A nanobody against an ImmA/IrrE family metallo-endopeptidase

The starting design was a 125-residue nanobody that rested all three of its binding loops (CDRs) against an ImmA/IrrE family metallo-endopeptidase from Eubacteriales. Every structure and outcome described here was computed, and none was measured.

Target sequence: MRIPEKVKVLYKEYRISEQVNLHDEKGELFGQIHYLPQEIVLNADAAEEQKKATLVHEIVHALDEMYNIGLKEKQVEKLGTALYMLQKDNPGLFSE

Starting nanobody: DVQLVESGGGLVNPGGSLRLSCAASGRTFSLATMGWFRQAPGKEREFVVAIAGNGGTKDAVSLEGRFTISRDNAKNTVYLQINSLRPEDTAVYYCASVPFAGSRIATDEEDFDYWGQGTLVTVSS

Predicted starting complex, target first:
């Protein structure tokens, strides 16, 4: 999997960017999604595999938002990890 | 699957130091977030410290830096260095693992997928 510049989730497009020293009041972040401005920010200081896994995690949040699924944060974490590993183990699963 | 085995527990005097080890098996150890939790008698299991695959760490603020985590990816082993031991540090110490963190380093018990059996640390009073 590669990290694209943007991802489209249903009819909304989320811009993907990287930021050094990504933090909030609770400490270091690996990633963050902002629904209103439609952006996903990844921690530039993280290892490449961690950034990819975090991107899938934030995409699960976007899917949850757009499809009104009602996922809890723990479910997003588990599903995001599972989906990342699934695509890593099955290259081309989502391609033609 | 991942298996985690803790070792290094025992009886120690107040003010002493102890190093616990956690031997891990399974795929992706070098990328996993590894954590230490502890459970004192009659209390809930609590977070101590974690280390992400990139080496980033997060510790419980209440423990004031007395607990230091490190990892040796060549040996698939994570360590907990405990300094300035106090009677209240008496607990069963558990190693835990999760393949990747989501938006931040995992610190909650429910975030970790794999757990060891625990090793007892007793600090004499």
């Amino acid at each position: 999997m590669r990290i694209p510049e943007k991802v489209k989730v249903l009819y909304k497009e989320y811009r993907i960017s990287e930021q050094v020293n990504l933090h909030d009041e609770k400490g270091e972040l690996f990633g963050q999604i902002h629904y209103l401005p439609q952006e996903i920010v990844l921690n530039a200081d993280a290892a490449e595999e961690q950034k990819k896994a975090t991107l899938v995690h934030e995409i699960v949040h976007a899917l949850d938002e757009m499809y009104n699924i009602g996922l809890k944060e723990k479910q997003v974490e588990k599903l995001g990890t599972a989906l990342y590993m699934l695509q890593k183990d099955n290259p081309g699963l989502f391609s033609e | 699957d991942v298996q985690l085995v803790e070792s290094g527990g025992g009886l120690v005097n107040p003010g002493g130091s102890l190093r616990l080890s956690c031997a891990a098996s399974g795929r992706t150890f070098s990328l996993a977030t590894m954590g230490w939790f502890r459970q004192a008698p009659g209390k809930e299991r609590e977070f101590v410290v974690a280390i992400a695959g990139n080496g980033g760490t997060k510790d419980a603020v209440s423990l004031e830096g007395r607990f230091t985590i490190s990892r040796d990816n060549a040996k698939n082993t994570v360590y907990l260095q405990i300094n300035s031991l106090r009677p209240e540090d008496t607990a069963v110490y558990y190693c835990a693992s999760v393949p990747f963190a989501g938006s931040r380093i995992a610190t909650d018990e429910e975030d970790f997928d794999y757990w060891g059996q625990g090793t007892l640390v007793t600090v004499s009073s």

Residues are numbered sequentially along each chain, without an antibody numbering scheme, and all substitutions are in the nanobody. CDR1 lay against target helices at Glu49, Met85 and Asp89, while CDR2 met a target loop at Lys26 and Phe30. CDR3 spanned both regions, reaching from target Asp24 and Phe30 to Ala53 and Lys78.

The first trial, F100L/D113R, replaced a CDR3 ring resting on target Ala53 and an aspartate paired with target Lys78. The pair was predicted to hurt binding. No reliable pose emerged, so charge repulsion and the missing ring both remained possible causes.

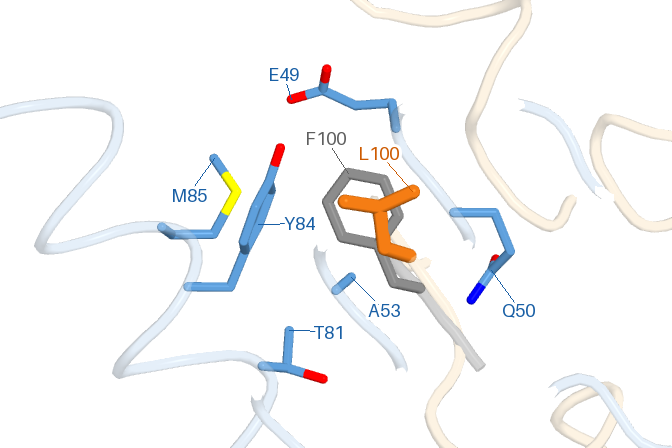
F100L near target Ala53, Thr81 and Tyr84, with the old side chain gray, the new one orange and target residues blue. Each close-up shows one of several predicted models, with close polar atoms joined by dashes; the description keeps to bonds found in a majority of the models.

R104K changed a CDR3 arginine that formed a salt bridge with target Asp24 and lay against Lys26 and Leu29. Predicted affinity fell below that of the starting design. The complex could not be modelled with confidence. Since lysine keeps the charge, arginine's reach and flat guanidinium group probably mattered.

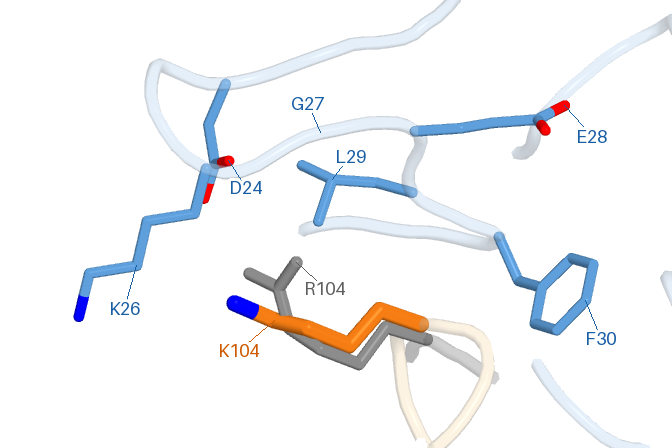
R104K beside target Asp24, Lys26 and Leu29.

I105F enlarged a CDR3 side chain that contacted target Phe30. It was neutral for predicted binding. The new ring only grazed Phe30. Nanobody Ser103 gained a hydrogen bond to target His57 while nanobody Lys58 lost one to the backbone of target Lys26, perhaps an even trade.

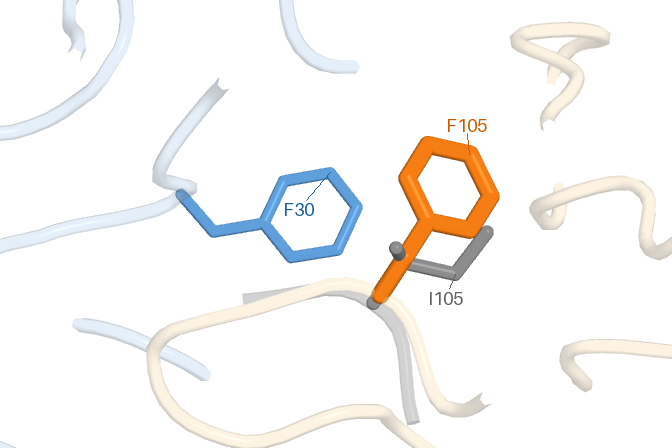
I105F beside target Phe30.

T28R replaced a CDR1 threonine lying against target Met85. It neither helped nor hurt computed binding. The arginine kept that contact and paired with target Asp89, but also pressed against the positive Lys88, which may have cancelled the benefit. Nanobody Lys58 again lost its hydrogen bond.

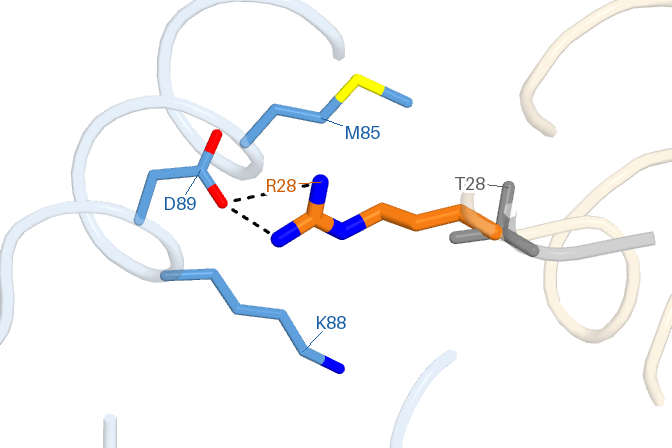
T28R with target Met85, Lys88 and Asp89.

T28L/A101V changed the same threonine and a CDR3 alanine that brushed target Phe30 and Thr54. Predicted affinity rose, making this the best design so far. Leu28 covered target Thr81 and Met85. Val101 settled against target Ala53 and Thr54, its backbone hydrogen-bonding to His57 and Thr81. Fuller hydrophobic contact with the helices was the likely reason, though neither substitution was tested alone.

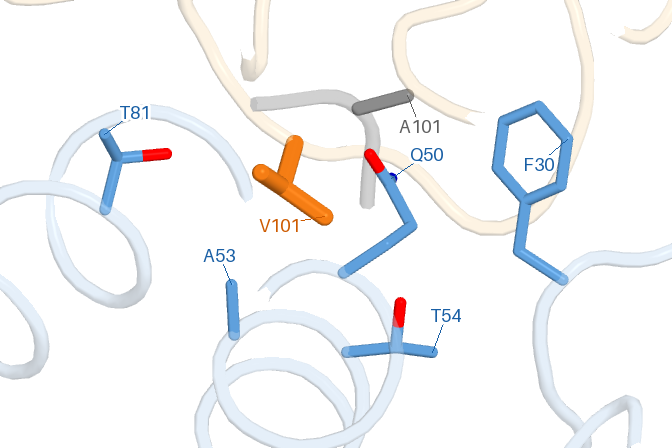
A101V among target Ala53, Thr54 and Thr81.

S30R/N54D/D111E altered a CDR1 serine skimming target Gln50, a CDR2 asparagine against target Ala46, and a CDR3 aspartate whose backbone bonded to target Lys74. The combination favored binding in the model and was carried forward. Arg30 formed a salt bridge with target Glu49, despite lying near Lys88. Asp54 hydrogen-bonded to the backbone of target Ala47 and touched Gln50, while Glu111 kept the existing bond. The new polar pairings plausibly shared the credit.

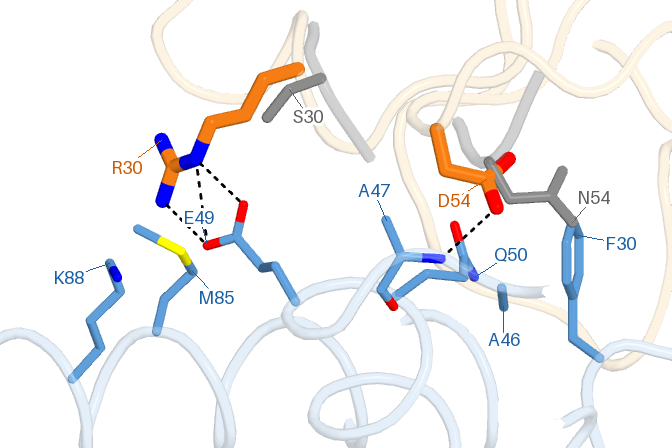
N54D and S30R near target Ala47, Glu49, Gln50 and Lys88.

F100L/R104N removed the ring, which now lay across target Glu77, Lys78 and Thr81, and the arginine paired with target Asp24. This hurt predicted binding severely. The pose was too uncertain to interpret, although the earlier R104K result suggested that losing the arginine contributed.

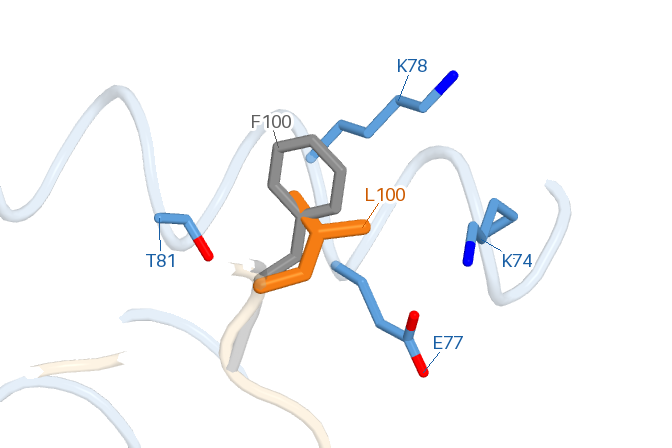
F100L near target Glu77, Lys78 and Thr81.

G56T added a side chain at a CDR2 position with no stable target contact. The nanobody showed a predicted gain in affinity, and the substitution was kept. Thr56 rested on target Phe30. Nanobody Ser103 also gained a backbone hydrogen bond with target Gly31 and bonds to His57 and Glu58, suggesting that covering Phe30 helped seat CDR3.

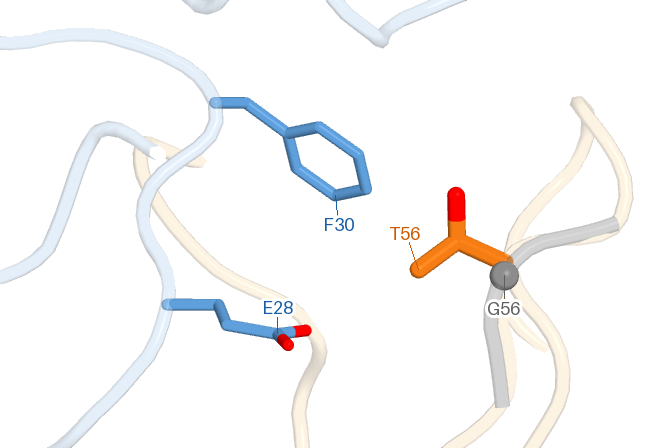
G56T near target Glu28 and Phe30.

D54F replaced the aspartate that bonded to the backbone of target Ala47 and touched Gln50. It disfavored computed binding. The ring lay against target Glu49 and Gln50 but could not make the hydrogen bond. Nanobody Leu28 lost contact with target Met85, and nanobody Arg30 and Leu31 lost close contact with target Glu49, so the bulk probably disturbed CDR1.

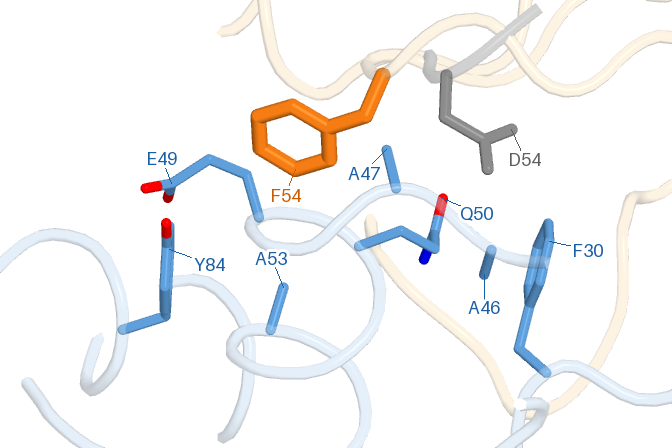
D54F among target Ala47, Glu49 and Gln50.

L31F/T56G enlarged a CDR1 leucine touching target Glu49 and Tyr84 and removed the threonine on target Phe30. Modelled binding suffered. Phe31 reached further, to target Ala53 and Met85, but Gly56 made no lasting contact and nanobody Ser103 lost its bond with target Gly31. Undoing G56T could explain the loss, leaving the ring's own effect unknown.

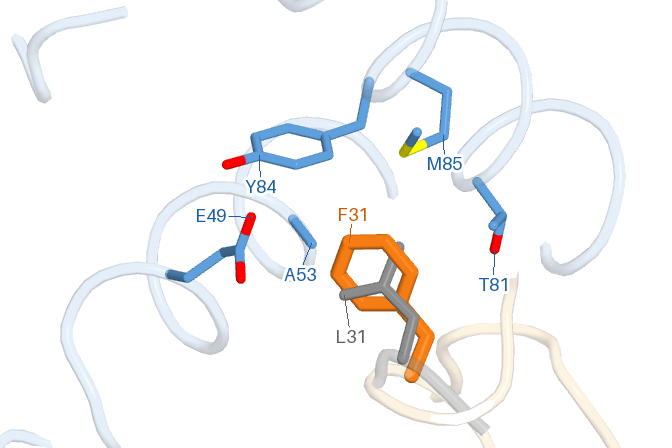
L31F among target Glu49, Ala53, Tyr84 and Met85.

F100W/S103N changed the ring on target Glu77, Lys78 and Thr81 and the serine bonded to target Phe30, Gly31, His57 and Glu58. Predicted affinity was on a par with the best design so far. Trp100 covered the same residues, while Asn103 kept only the backbone bond with target Phe30. Either the serine's other bonds were dispensable, or something offset their loss, such as the tryptophan or the renewed salt bridge from nanobody Arg27 to target Asp89.

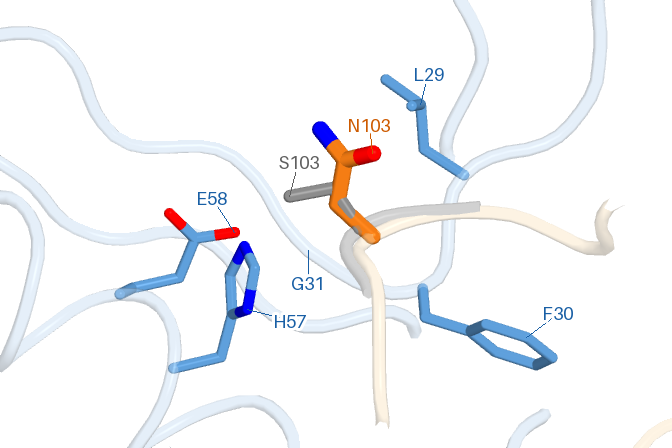
S103N near target Phe30, Gly31, His57 and Glu58.

V98N/E109P replaced a CDR3 valine that grazed target Lys74 and a glutamate with no regular target contact. The pair favored predicted binding and was carried forward. Asn98 only brushed target Lys74 and Glu77, and Pro109 stayed clear, so contacts did not explain the gain. Proline may have stiffened the loop.

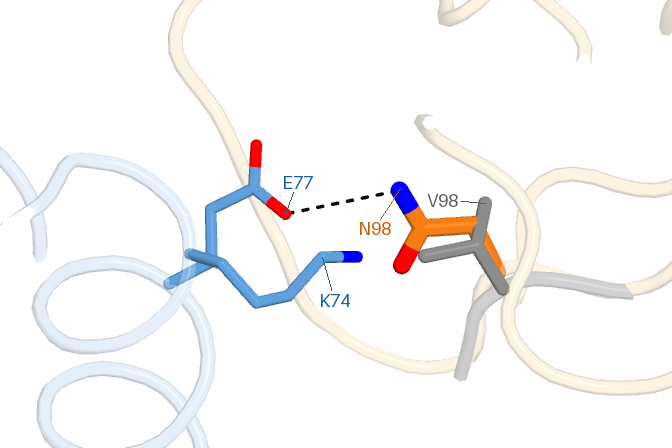
V98N near target Lys74 and Glu77.

R104I removed the arginine that paired with target Asp24 and lay along Lys26 and Leu29. This was predicted to hurt binding. Isoleucine only skimmed target Glu28, Leu29 and Phe30. Like lysine, it apparently could not supply arginine's combination of charge, length and shape.

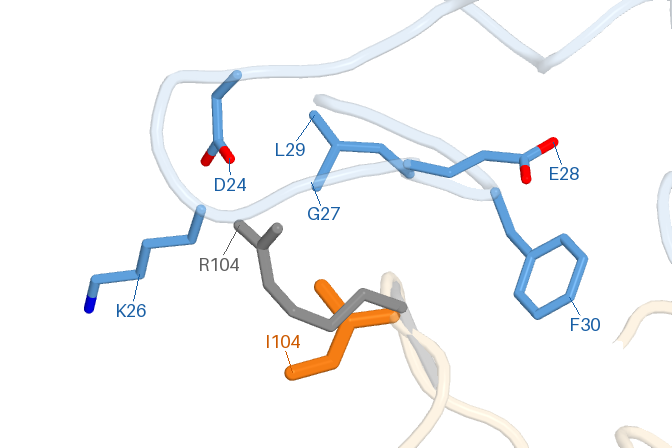
R104I beside the target loop from Asp24 to Phe30.

R27Y/S103F replaced the CDR1 arginine paired with target Asp89 and the serine bonded to target Phe30, Gly31, His57 and Glu58. Computed affinity dropped. Tyr27 found no consistent partner. Phe103 touched target Leu29 and Glu73 but retained only the backbone bond with Phe30. Asn103 had shed the same bonds without a net loss, so the missing salt bridge or the ring's bulk seemed likelier causes.

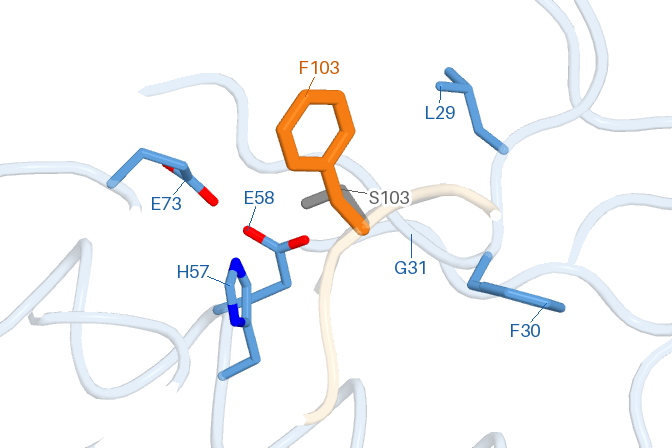
S103F near target Leu29, Phe30 and Glu73.

R27S/G102K/D113N changed that arginine, a CDR3 glycine grazing target Phe30, Thr54, His57 and Glu77, and the aspartate now paired with target Lys74. The combination strongly disfavored predicted binding. Lys102 formed a salt bridge with target Glu77, but both original bridges disappeared, as did the bonds from nanobody Ser103 to target Gly31, His57 and Glu58. Lost charge pairing and crowding of the loop may both have contributed.

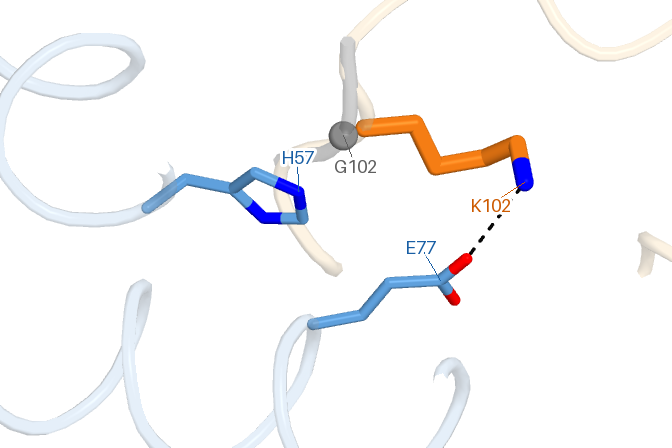
G102K beside target His57 and Glu77.

R30D/N98G/E111D altered the arginine paired with target Glu49, the asparagine brushing target Lys74 and Glu77, and the glutamate whose backbone bonded to Lys74. Modelled binding suffered badly. Asp30 and Gly98 had no stable contacts, and Asp111 lost its bond while remaining near the negative target Glu77. Reversing the charge facing Glu49 was one plausible cause, and glycine may also have loosened CDR3.

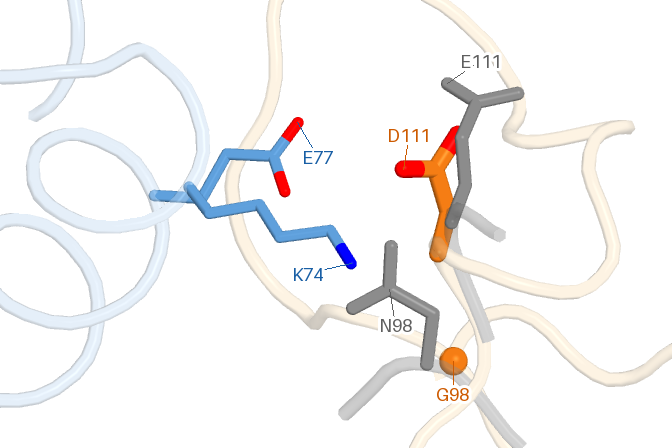
E111D and N98G near target Lys74 and Glu77.

D54N/V101A/I105L changed the aspartate bonded to target Ala47, the valine on target Ala53 and the isoleucine on target Phe30. Predicted affinity fell sharply. Ala101 and Leu105 preserved their predecessors' contacts, but Asn54 lost its hydrogen bond and nanobody Thr56 slipped off Phe30. This pointed toward a loosened CDR2 without isolating the cause.

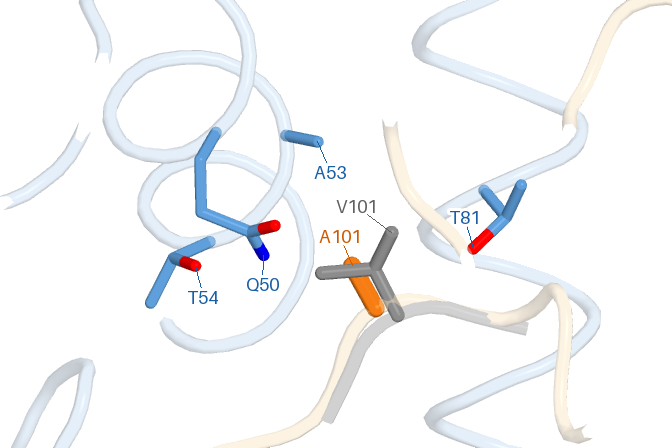
V101A near target Ala53, Thr54 and Thr81.

T56P/V101S/G102A replaced the threonine on target Phe30, the valine on target Ala53 and the glycine skimming target Thr54 and His57. Together they strongly disfavored computed binding. Ala102 touched target His57 and bonded through its backbone to Thr54, but Pro56 lost Phe30 and Ser101 merely grazed Glu77. The lost nonpolar contacts and the valine's lost backbone bonds probably outweighed that gain.

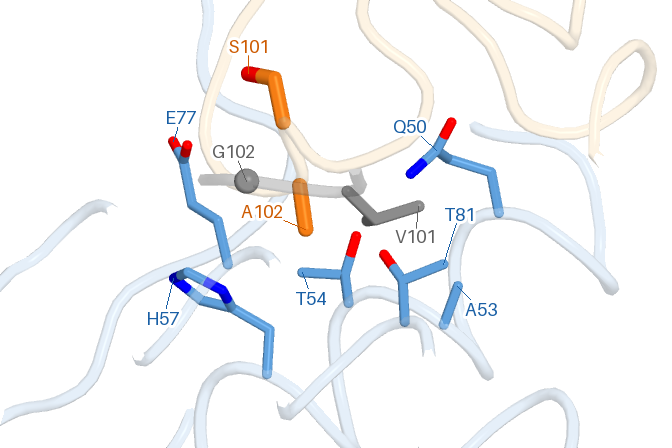
G102A and V101S near target Ala53, Thr54, His57 and Glu77.

The best design overall carried T28L/S30R/N54D/G56T/V98N/A101V/E109P/D111E. It was predicted to bind far better than the starting nanobody, with a confidently modelled interface.

Final nanobody: DVQLVESGGGLVNPGGSLRLSCAASGRLFRLATMGWFRQAPGKEREFVVAIAGDGTTKDAVSLEGRFTISRDNAKNTVYLQINSLRPEDTAVYYCASNPFVGSRIATDPEEFDYWGQGTLVTVSS

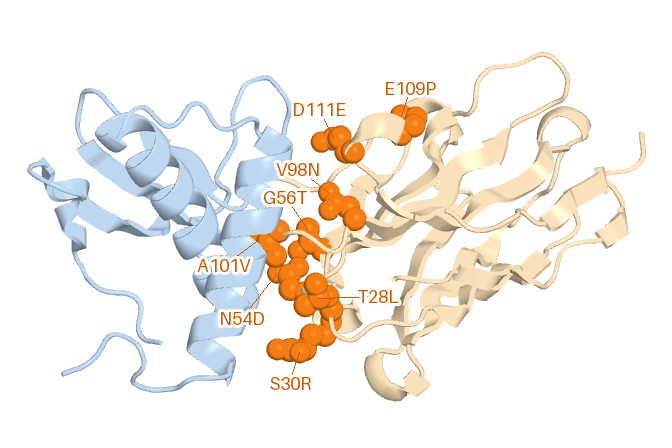
The whole final complex, with the target pale blue, the nanobody pale orange and side chains that differ from the start as orange spheres.

The predictions favored a binder that gripped both the target's loop and its helices. Single substitutions gave the clearest guidance: arginine at nanobody position 104 for target Asp24, threonine at 56 to cover target Phe30 alongside nanobody Ala52 and Ile105, and a small hydrogen-bonding residue, aspartate, at 54 for the backbone of target Ala47.

With the less direct evidence of combined substitutions, the predictions also favored leucines at 28 and 31 against target Met85 and Tyr84, valine at 101 against target Ala53, and an aromatic ring at 100 across target Glu77, Lys78 and Thr81. Nanobody Arg27, Arg30 and Asp113 supplied opposite charges for target Asp89, Glu49 and Lys74. Glycine at 102 and a small polar residue at 103 suited the turn beside target His57, and the Asn98 and Pro109 pair helped for reasons that remained unclear. The changes to avoid were replacing Arg104, putting a bulky ring at 54, stripping the side chain from 56, and giving up established salt bridges for new contacts elsewhere.